Scientist: The target is an NAD dependent epimerase/dehydratase family protein from Actinomycetes.

Target sequence: MRAAAGDGVRSVGRARPGIVEGRAGGLPTMVPDGPRDADGALVLPGSGDQHWTTVYADDLGRLYALALASAESGSYYLGVNGQNPTVREIGGAGSRGTGRDCRVVGSPNEDTEARLGPLAGAFDLDQQATGAKARSELGWAPTGPSLLEELSSGSYATA

Starting minibinder: MIVISEFKVRVELDGKKYDVTIRFEMDGNSLYPDVTIRDPDDKDYLEVDQLIYNKDKGSIPFKER

Predicted structure:
């Protein structure tokens, strides 16, 4: 990773993002927009037991500003808010936010891959993290709404 | 290469405003975040392009140490 000044390039630390959410955008839209089975249940990518480690877009932007301003080359931080909802919870929250049936059903990865191509494997990953290092070392404070809040009643909601 | 999500945010740190573009891109079977941040006053910027998932290789685990 590197940064560039107006007259050169400056090395900076890493900030690996989780699933970026908020502002009605990003990858989280793809879960509640999934197909429904014959009974009306939302078909999840994967079993639904896997966790997504998440971060609000503006909080992640602030982490990168801190990294540009202060982080040394070779530092490594996780840009995640410490909330790790399951895909089952994500599907349910998105259905609530749009006034739809909140029942969910898992699916084999092969079915997800037919629908989403190579992105299916990324959606099936079980990932949990705290983000504590960035908070303690950079003073980063993720204060934005959670993905579940954003889905059920925030920027993604329509009901 | 296909951009699959994009956020454009403006954030403030110590009275300075930064423009941040956060993209997730698929390049074949590989998933990358591509994050650009620019300090408009000093013309500095950061670009991050880091492989986080490949269908054949898996992901780099989220580990904190």
């Amino acid at each position: 990773m590197r940064a560039a000044a107006g007259d050169g390039v400056r090395s900076v630390g890493r900030a690996r993002p989780g699933i970026v959410e908020g502002r009605a955008g990003g990858l989280p839209t793809m879960v509640p927009d999934g197909p429904r089975d014959a009974d009306g249940a939302l078909v999840l990518p994967g079993s639904g037991d896997q966790h997504w480690t998440t971060v609000y877009a503006d909080d992640l932007g602030r982490l990168y500003a801190l990294a540009l301003a202060s982080a040394e080359s070779g530092s490594y931080y996780l840009g995640v808010n410490g909330q790790n909802p399951t895909v089952r919870e994500i599907g349910g929250a998105g259905s609530r936010g749009t006034g739809r049936d909140c029942r969910v059903v898992g699916s084999p990865n092969e079915d997800t891959e037919a629908r989403l191509g190579p992105l299916a494997g990324a959606f099936d990953l079980d990932q949990q993290a705290t983000g504590a290092k960035a908070r303690s070392e950079l003073g980063w404070a993720p204060t934005g709404p959670s993905l579940l809040e954003e889905l059920s009643s925030g920027s993604y909601a329509t009901a | 290469m296909i951009v699959i999500s994009e956020f454009k945010v403006r954030v403030e740190l110590d009275g300075k405003k930064y423009d941040v573009t956060i993209r997730f891109e698929m390049d074949g079977n590989s998933l990358y975040p591509d994050v650009t941040i620019r300090d408009p006053d000093d013309k500095d910027y950061l670009e991050v392009d880091q492989l986080i998932y490949n269908k054949d290789k898996g992901s780099i685990p989220f580990k904190e140490r």

All structures and effects here are computed rather than measured.

The first design is Q50D/F62M. In the binder's loops, Q50 grazes the target, while F62 rests against target R16, P17, G18, T53, L78 and Q127. Is it predicted to strengthen or weaken binding?

Colleague: Predicted to strengthen it, so this becomes the template. M62 gives up P17 and G18 but makes a backbone hydrogen bond to Q127, and D50 brushes target R14. Flexible methionine may fit better, though either mutation could be responsible.

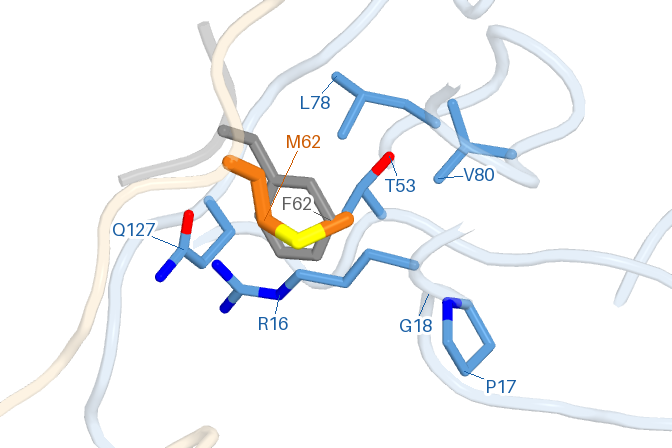
F62M beside target R16, T53, L78 and Q127, with the old side chain gray, the new one orange and target residues blue. Throughout, dashed lines are the polar contacts of just the one model drawn; the text follows the consensus of the predictions, so the two can differ.

Scientist: Next is I4L/F7Y/V35I, all in strands. I4 touches target L27 and L119, F7 the V20–G26 stretch, and V35 Y64. Positive, negative or null for predicted affinity?

Colleague: Null, most likely, so the template stays. L4 keeps the same partners, Y7 hydrogen-bonds to the target backbone, and I35 reaches target P17. The new bonds may only repay the cost of shedding water.

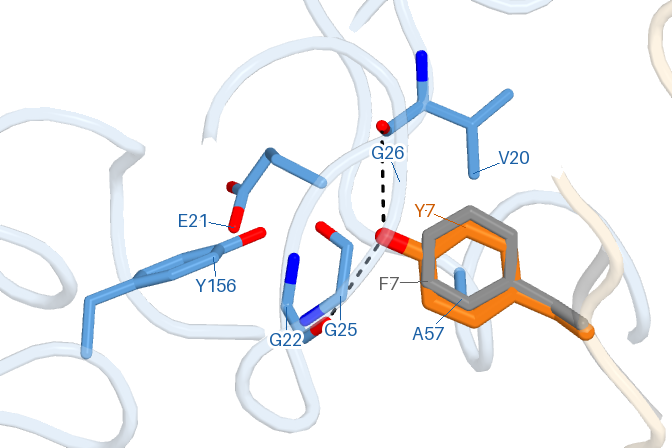
F7Y beside target V20, G22 and G25.

Scientist: K8 skims target R23, and M26 lies on target P118 and L119. Which way, if any, would K8L/M26L move binding?

Colleague: Predicted binding stays put. L8 makes a backbone hydrogen bond to R23, and L26 retains only P118. Both strand positions seem to tolerate leucine.

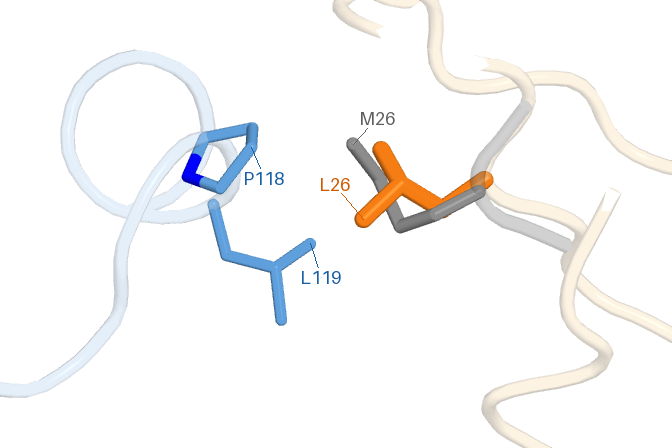
M26L beside target P118 and L119.

Scientist: Strand residue I22 contacts target L60, and loop residue D44 grazes target R10. Is I22W/D44W a stronger binder?

Colleague: No, it's predicted to be much weaker. W22 reaches target P17 and V20, but binder F24 loses both, suggesting that tryptophan crowds its neighbor. W44, just brushing target L68, may share the blame.

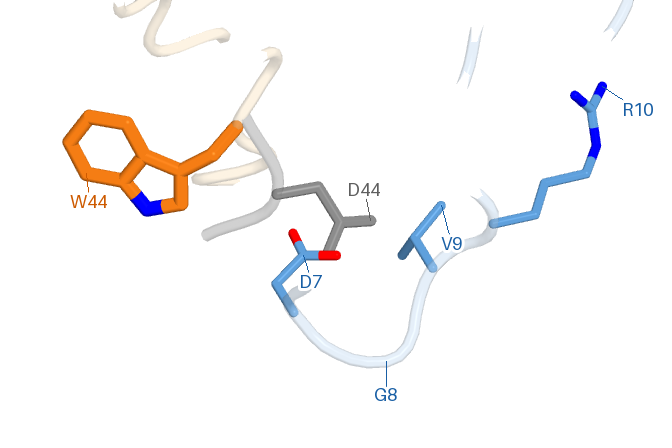
D44W beside target G8, V9 and R10.

Scientist: In F7Y/R10P/L46I, F7 covers that same stretch, binder R10 has no lasting contact, and strand residue L46 touches target M1 and Y64. Tighter or looser than the template?

Colleague: Neither; predicted affinity is about equal. Y7 again bonds to the target backbone without evident benefit, P10 hardly reaches the target, and I46 trades Y64 for target V12 and L68.

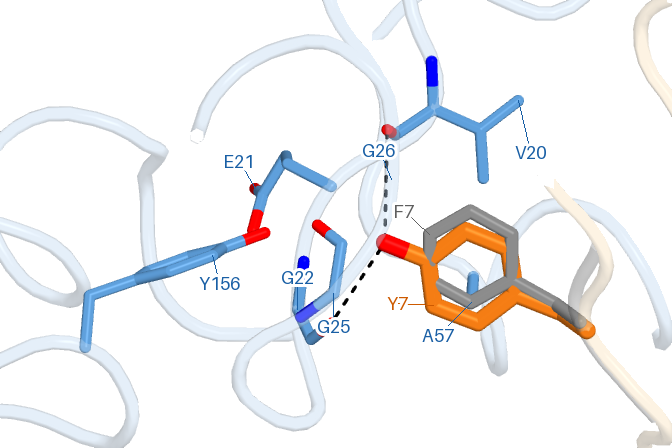
F7Y beside target E21, G22 and G25.

Scientist: What about V9L/V35F/P61L? Binder V9 meets target R23, A57 and D58, V35 meets Y64, and loop residue P61 makes a backbone hydrogen bond to R16. Does binding strengthen or weaken?

Colleague: It's predicted to weaken sharply. L9 keeps its partners, F35 adds target P17 and L60, and L61 loses the R16 bond, settling on target L125 and Q127. Extra bulk or a loop loosened without proline could explain it.

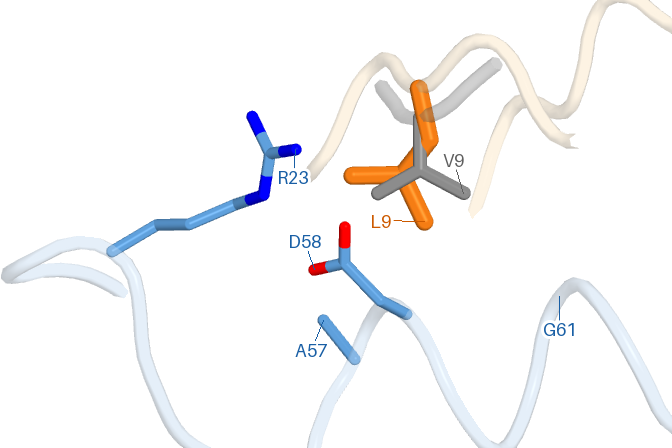
V9L beside target R23, A57 and D58.

Scientist: V35I/L46I/V48N changes three strand residues that touch target Y64, the latter two also touching M1. How does it rate for predicted affinity?

Colleague: Positive, most likely, making this the new template. I35 adds target P17, and I46 nestles among V12, Y64, A67 and L68. N48 hydrogen-bonds to target Y64 and the A15 backbone. Both isoleucines appeared in neutral designs, so N48's amide is the likeliest contributor, though it isn't tested alone.

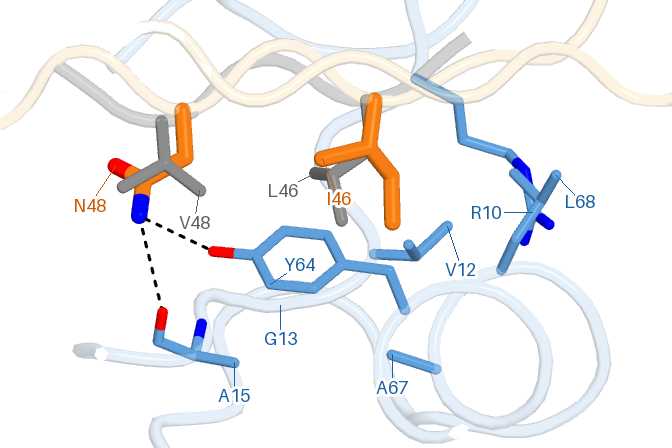
L46I and V48N beside target V12, A15, Y64 and L68.

Scientist: Now S59K/M62F/R65N. S59 touches target L125 and hydrogen-bonds to Q127, M62 contacts R16, T53 and L78, and R65 lies on Y76 with a backbone bond to K133. Which way does binding move?

Colleague: Steeply downward, in the prediction. F62 touches more of the target, but K59 makes no steady contact, and N65 bonds to the Y76 backbone while losing K133. Those losses may outweigh the ring's wider reach.

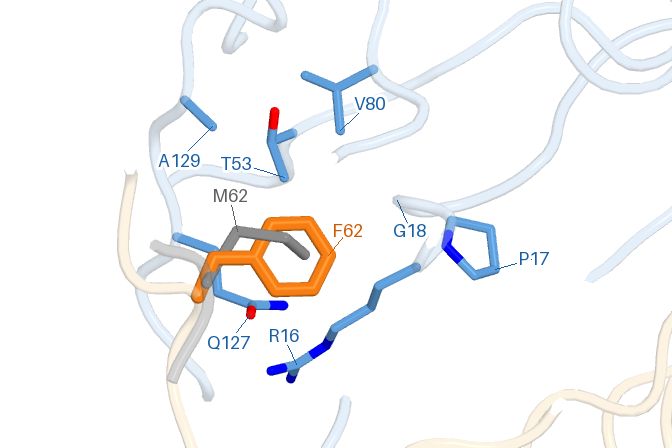
M62F beside target R16, P17, G18 and Q127.

Scientist: Strand residue I52 leans on target R16, and loop residue K63 skims target Y76 and L78. Is I52L/K63S stronger?

Colleague: No, it's predicted to be weaker. Both new residues keep the same partners. Binder M26 and Y45 each lose a contact, but nothing clearly explains the drop.

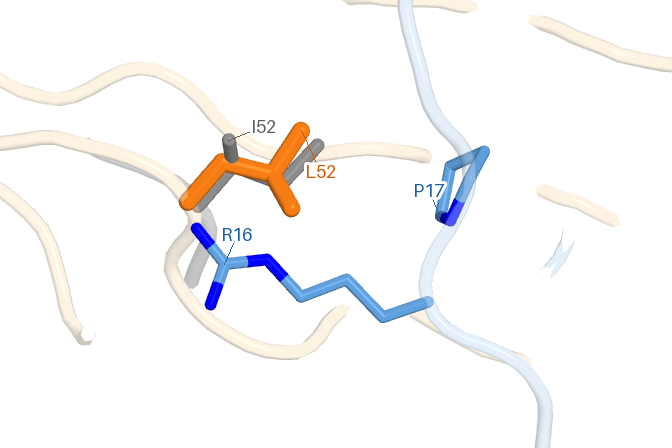
I52L beside target R16 and P17.

Scientist: Consider F24L/Y45I/M62Y. Strand residue F24 covers target P17 and V20, Y45 hydrogen-bonds to target R2, and M62 sits by R16, T53 and L78. Tighter or looser?

Colleague: Far looser, as modelled. L24 moves to target L27, I45 exchanges R2 for A4, and Y62 bonds to the P17 backbone but leaves L78. Removing two aromatic contacts could be costly, and so could restoring a ring at 62.

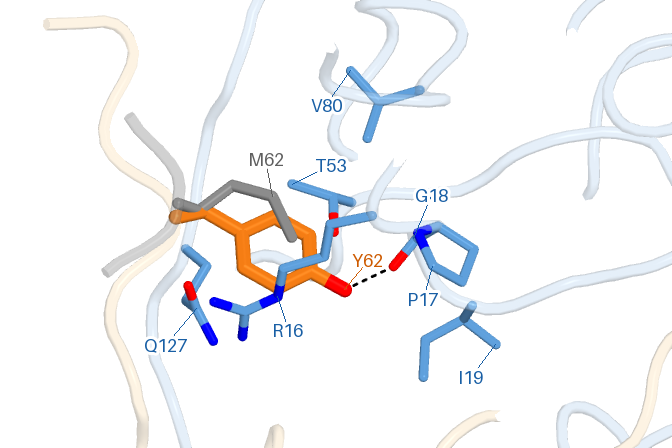
M62Y beside target R16, P17 and T53.

Scientist: With I52 on target R16, and S59 on L125 and bonded to Q127, is I52L/S59P predicted to strengthen or weaken binding?

Colleague: Neither; predicted binding stays about the same. L52 adds target P17, while P59 keeps L125 without the Q127 bond. That bond seems dispensable, and K63S now looks the likelier cause of the I52L/K63S decline.

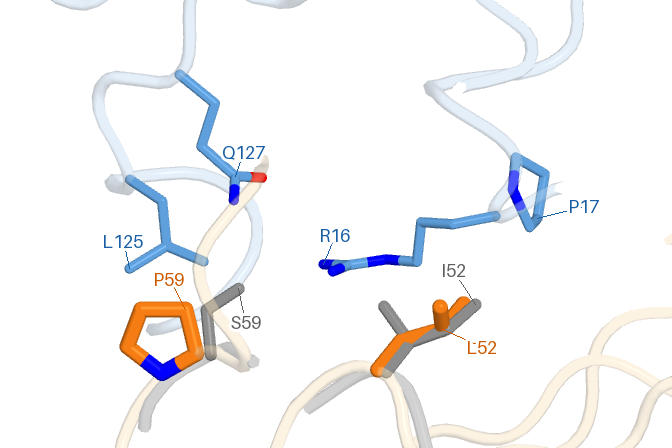
S59P and I52L beside target R16, P17, L125 and Q127.

Scientist: In L31F/K63S, strand residue L31 grazes target L119, and K63 grazes Y76 and L78. Positive, negative or null?

Colleague: Negative for predicted affinity, most likely. F31 settles against target L27, L119 and A122, yet binder E64 loses its bond to target K133. Both K63S designs fall, so lysine may support this loop despite its light contacts.

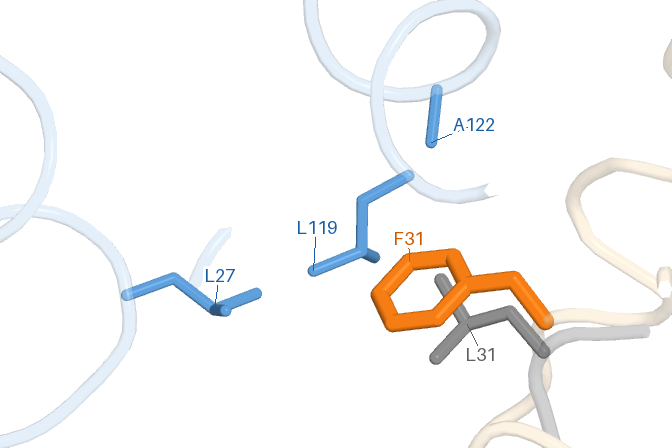
L31F beside target L27, L119 and A122.

Scientist: Beside the lightly touching K63, E64 rests on target L78 and K133 and hydrogen-bonds to the A132 and K133 backbone. Where would K63M/E64K move binding?

Colleague: Far downward, by the prediction. M63 rests on target Y76, but K64 loses steady contact, and binder R65 lets go of Y76 and K133. A positive charge near K133 plausibly dislodges the tail.

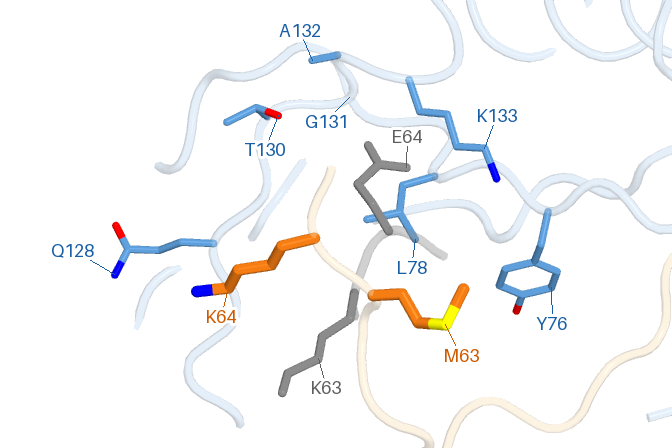
E64K and K63M beside target Y76, L78, A132 and K133.

Scientist: In this template D44 forms a salt bridge with target R10. R65 contacts Y76 and K133 but sits near the like-charged target R14. Is D44V/R65N stronger?

Colleague: No, it's expected to be weaker. V44 trades the salt bridge for packing and a backbone bond with target A4, and N65 only rests against K133. Any relief from repulsion apparently fails to cover the losses.

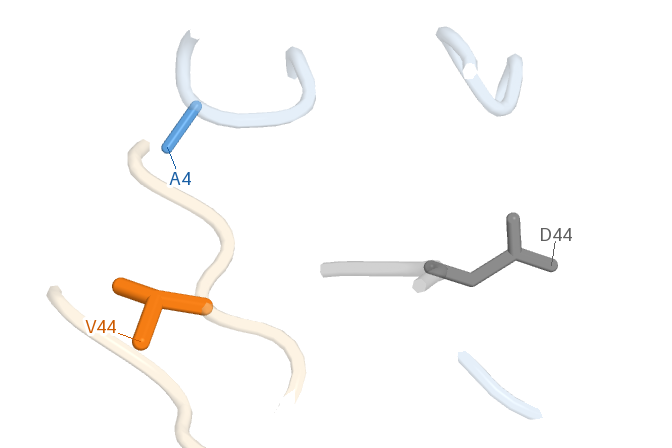
D44V beside target A4, with the old binder laid onto the new pose.

Scientist: D44V/S59P changes the residues bonded to target R10 and Q127. Tighter or looser than the template?

Colleague: Looser, in the prediction. V44 has no stable contact, and P59 keeps L125. S59P was tolerated earlier and both D44V designs decline, which points toward the lost salt bridge.

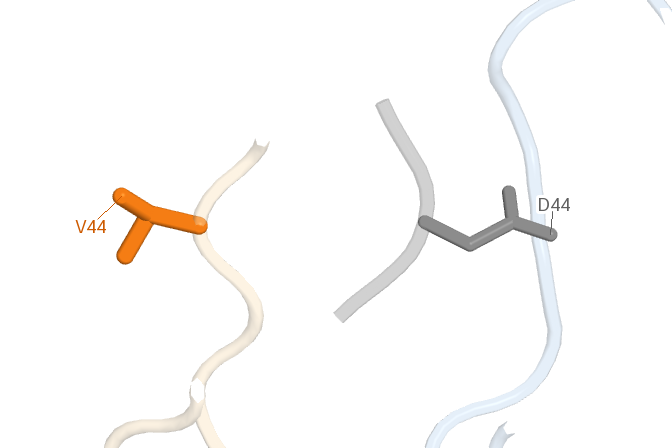
D44V, with the old binder laid onto the new pose and no target residue near enough to draw.

Scientist: In V20Y/N29I/D49L, binder V20 lies in a strand against target G61, while loop residues N29 and D49 graze target P118 and M1. Strengthened or weakened?

Colleague: Predicted to be greatly weakened. Y20 spreads over target L60, G61 and Y64, while I29 and L49 contribute little contact. Binder V9, I22 and I37 each lose a helix contact, so the ring may prop the sheet away.

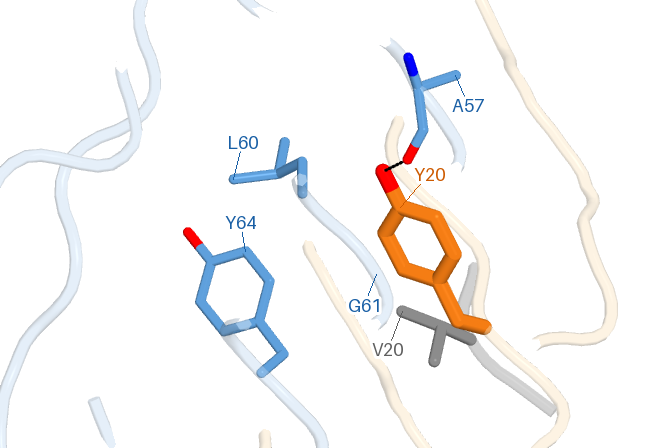
V20Y beside target L60, G61 and Y64.

Scientist: Which design is best overall?

Colleague: The template carrying V35I/L46I/V48N/Q50D/F62M, which has a confidently modelled interface and is predicted to bind far better than the start.

Final sequence: MIVISEFKVRVELDGKKYDVTIRFEMDGNSLYPDITIRDPDDKDYIENDDLIYNKDKGSIPMKER

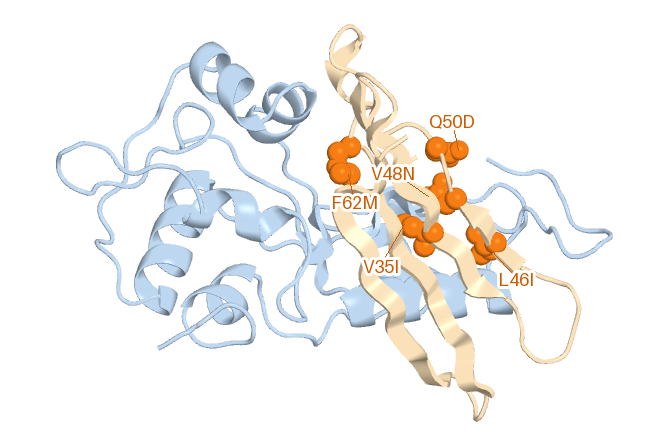
The final complex, with the target pale blue, the binder pale orange and the mutated side chains as orange spheres.

Scientist: What does this target want from a binder?

Colleague: The predictions favor a snug hydrophobic sheet: modest aliphatic side chains at binder 9, 20, 22, 35 and 46 against the target helix spanning A57 to L68, with aromatics at 7 and 24 near target V20. Around it, they favor polar partners: N48 for target Y64 and A15, Y45 for R2, D44 for R10 and D50 for R14. In the tail, they favor keeping P61, M62, K63 and R65, with acidic E64 beside target K133.

They disfavor large rings at binder 20, 22 and 35, valine at 44, serine at 63, and lysine at 59 or 64. These preferences are inferred from combined mutations, and added contacts often accompany weaker predicted binding.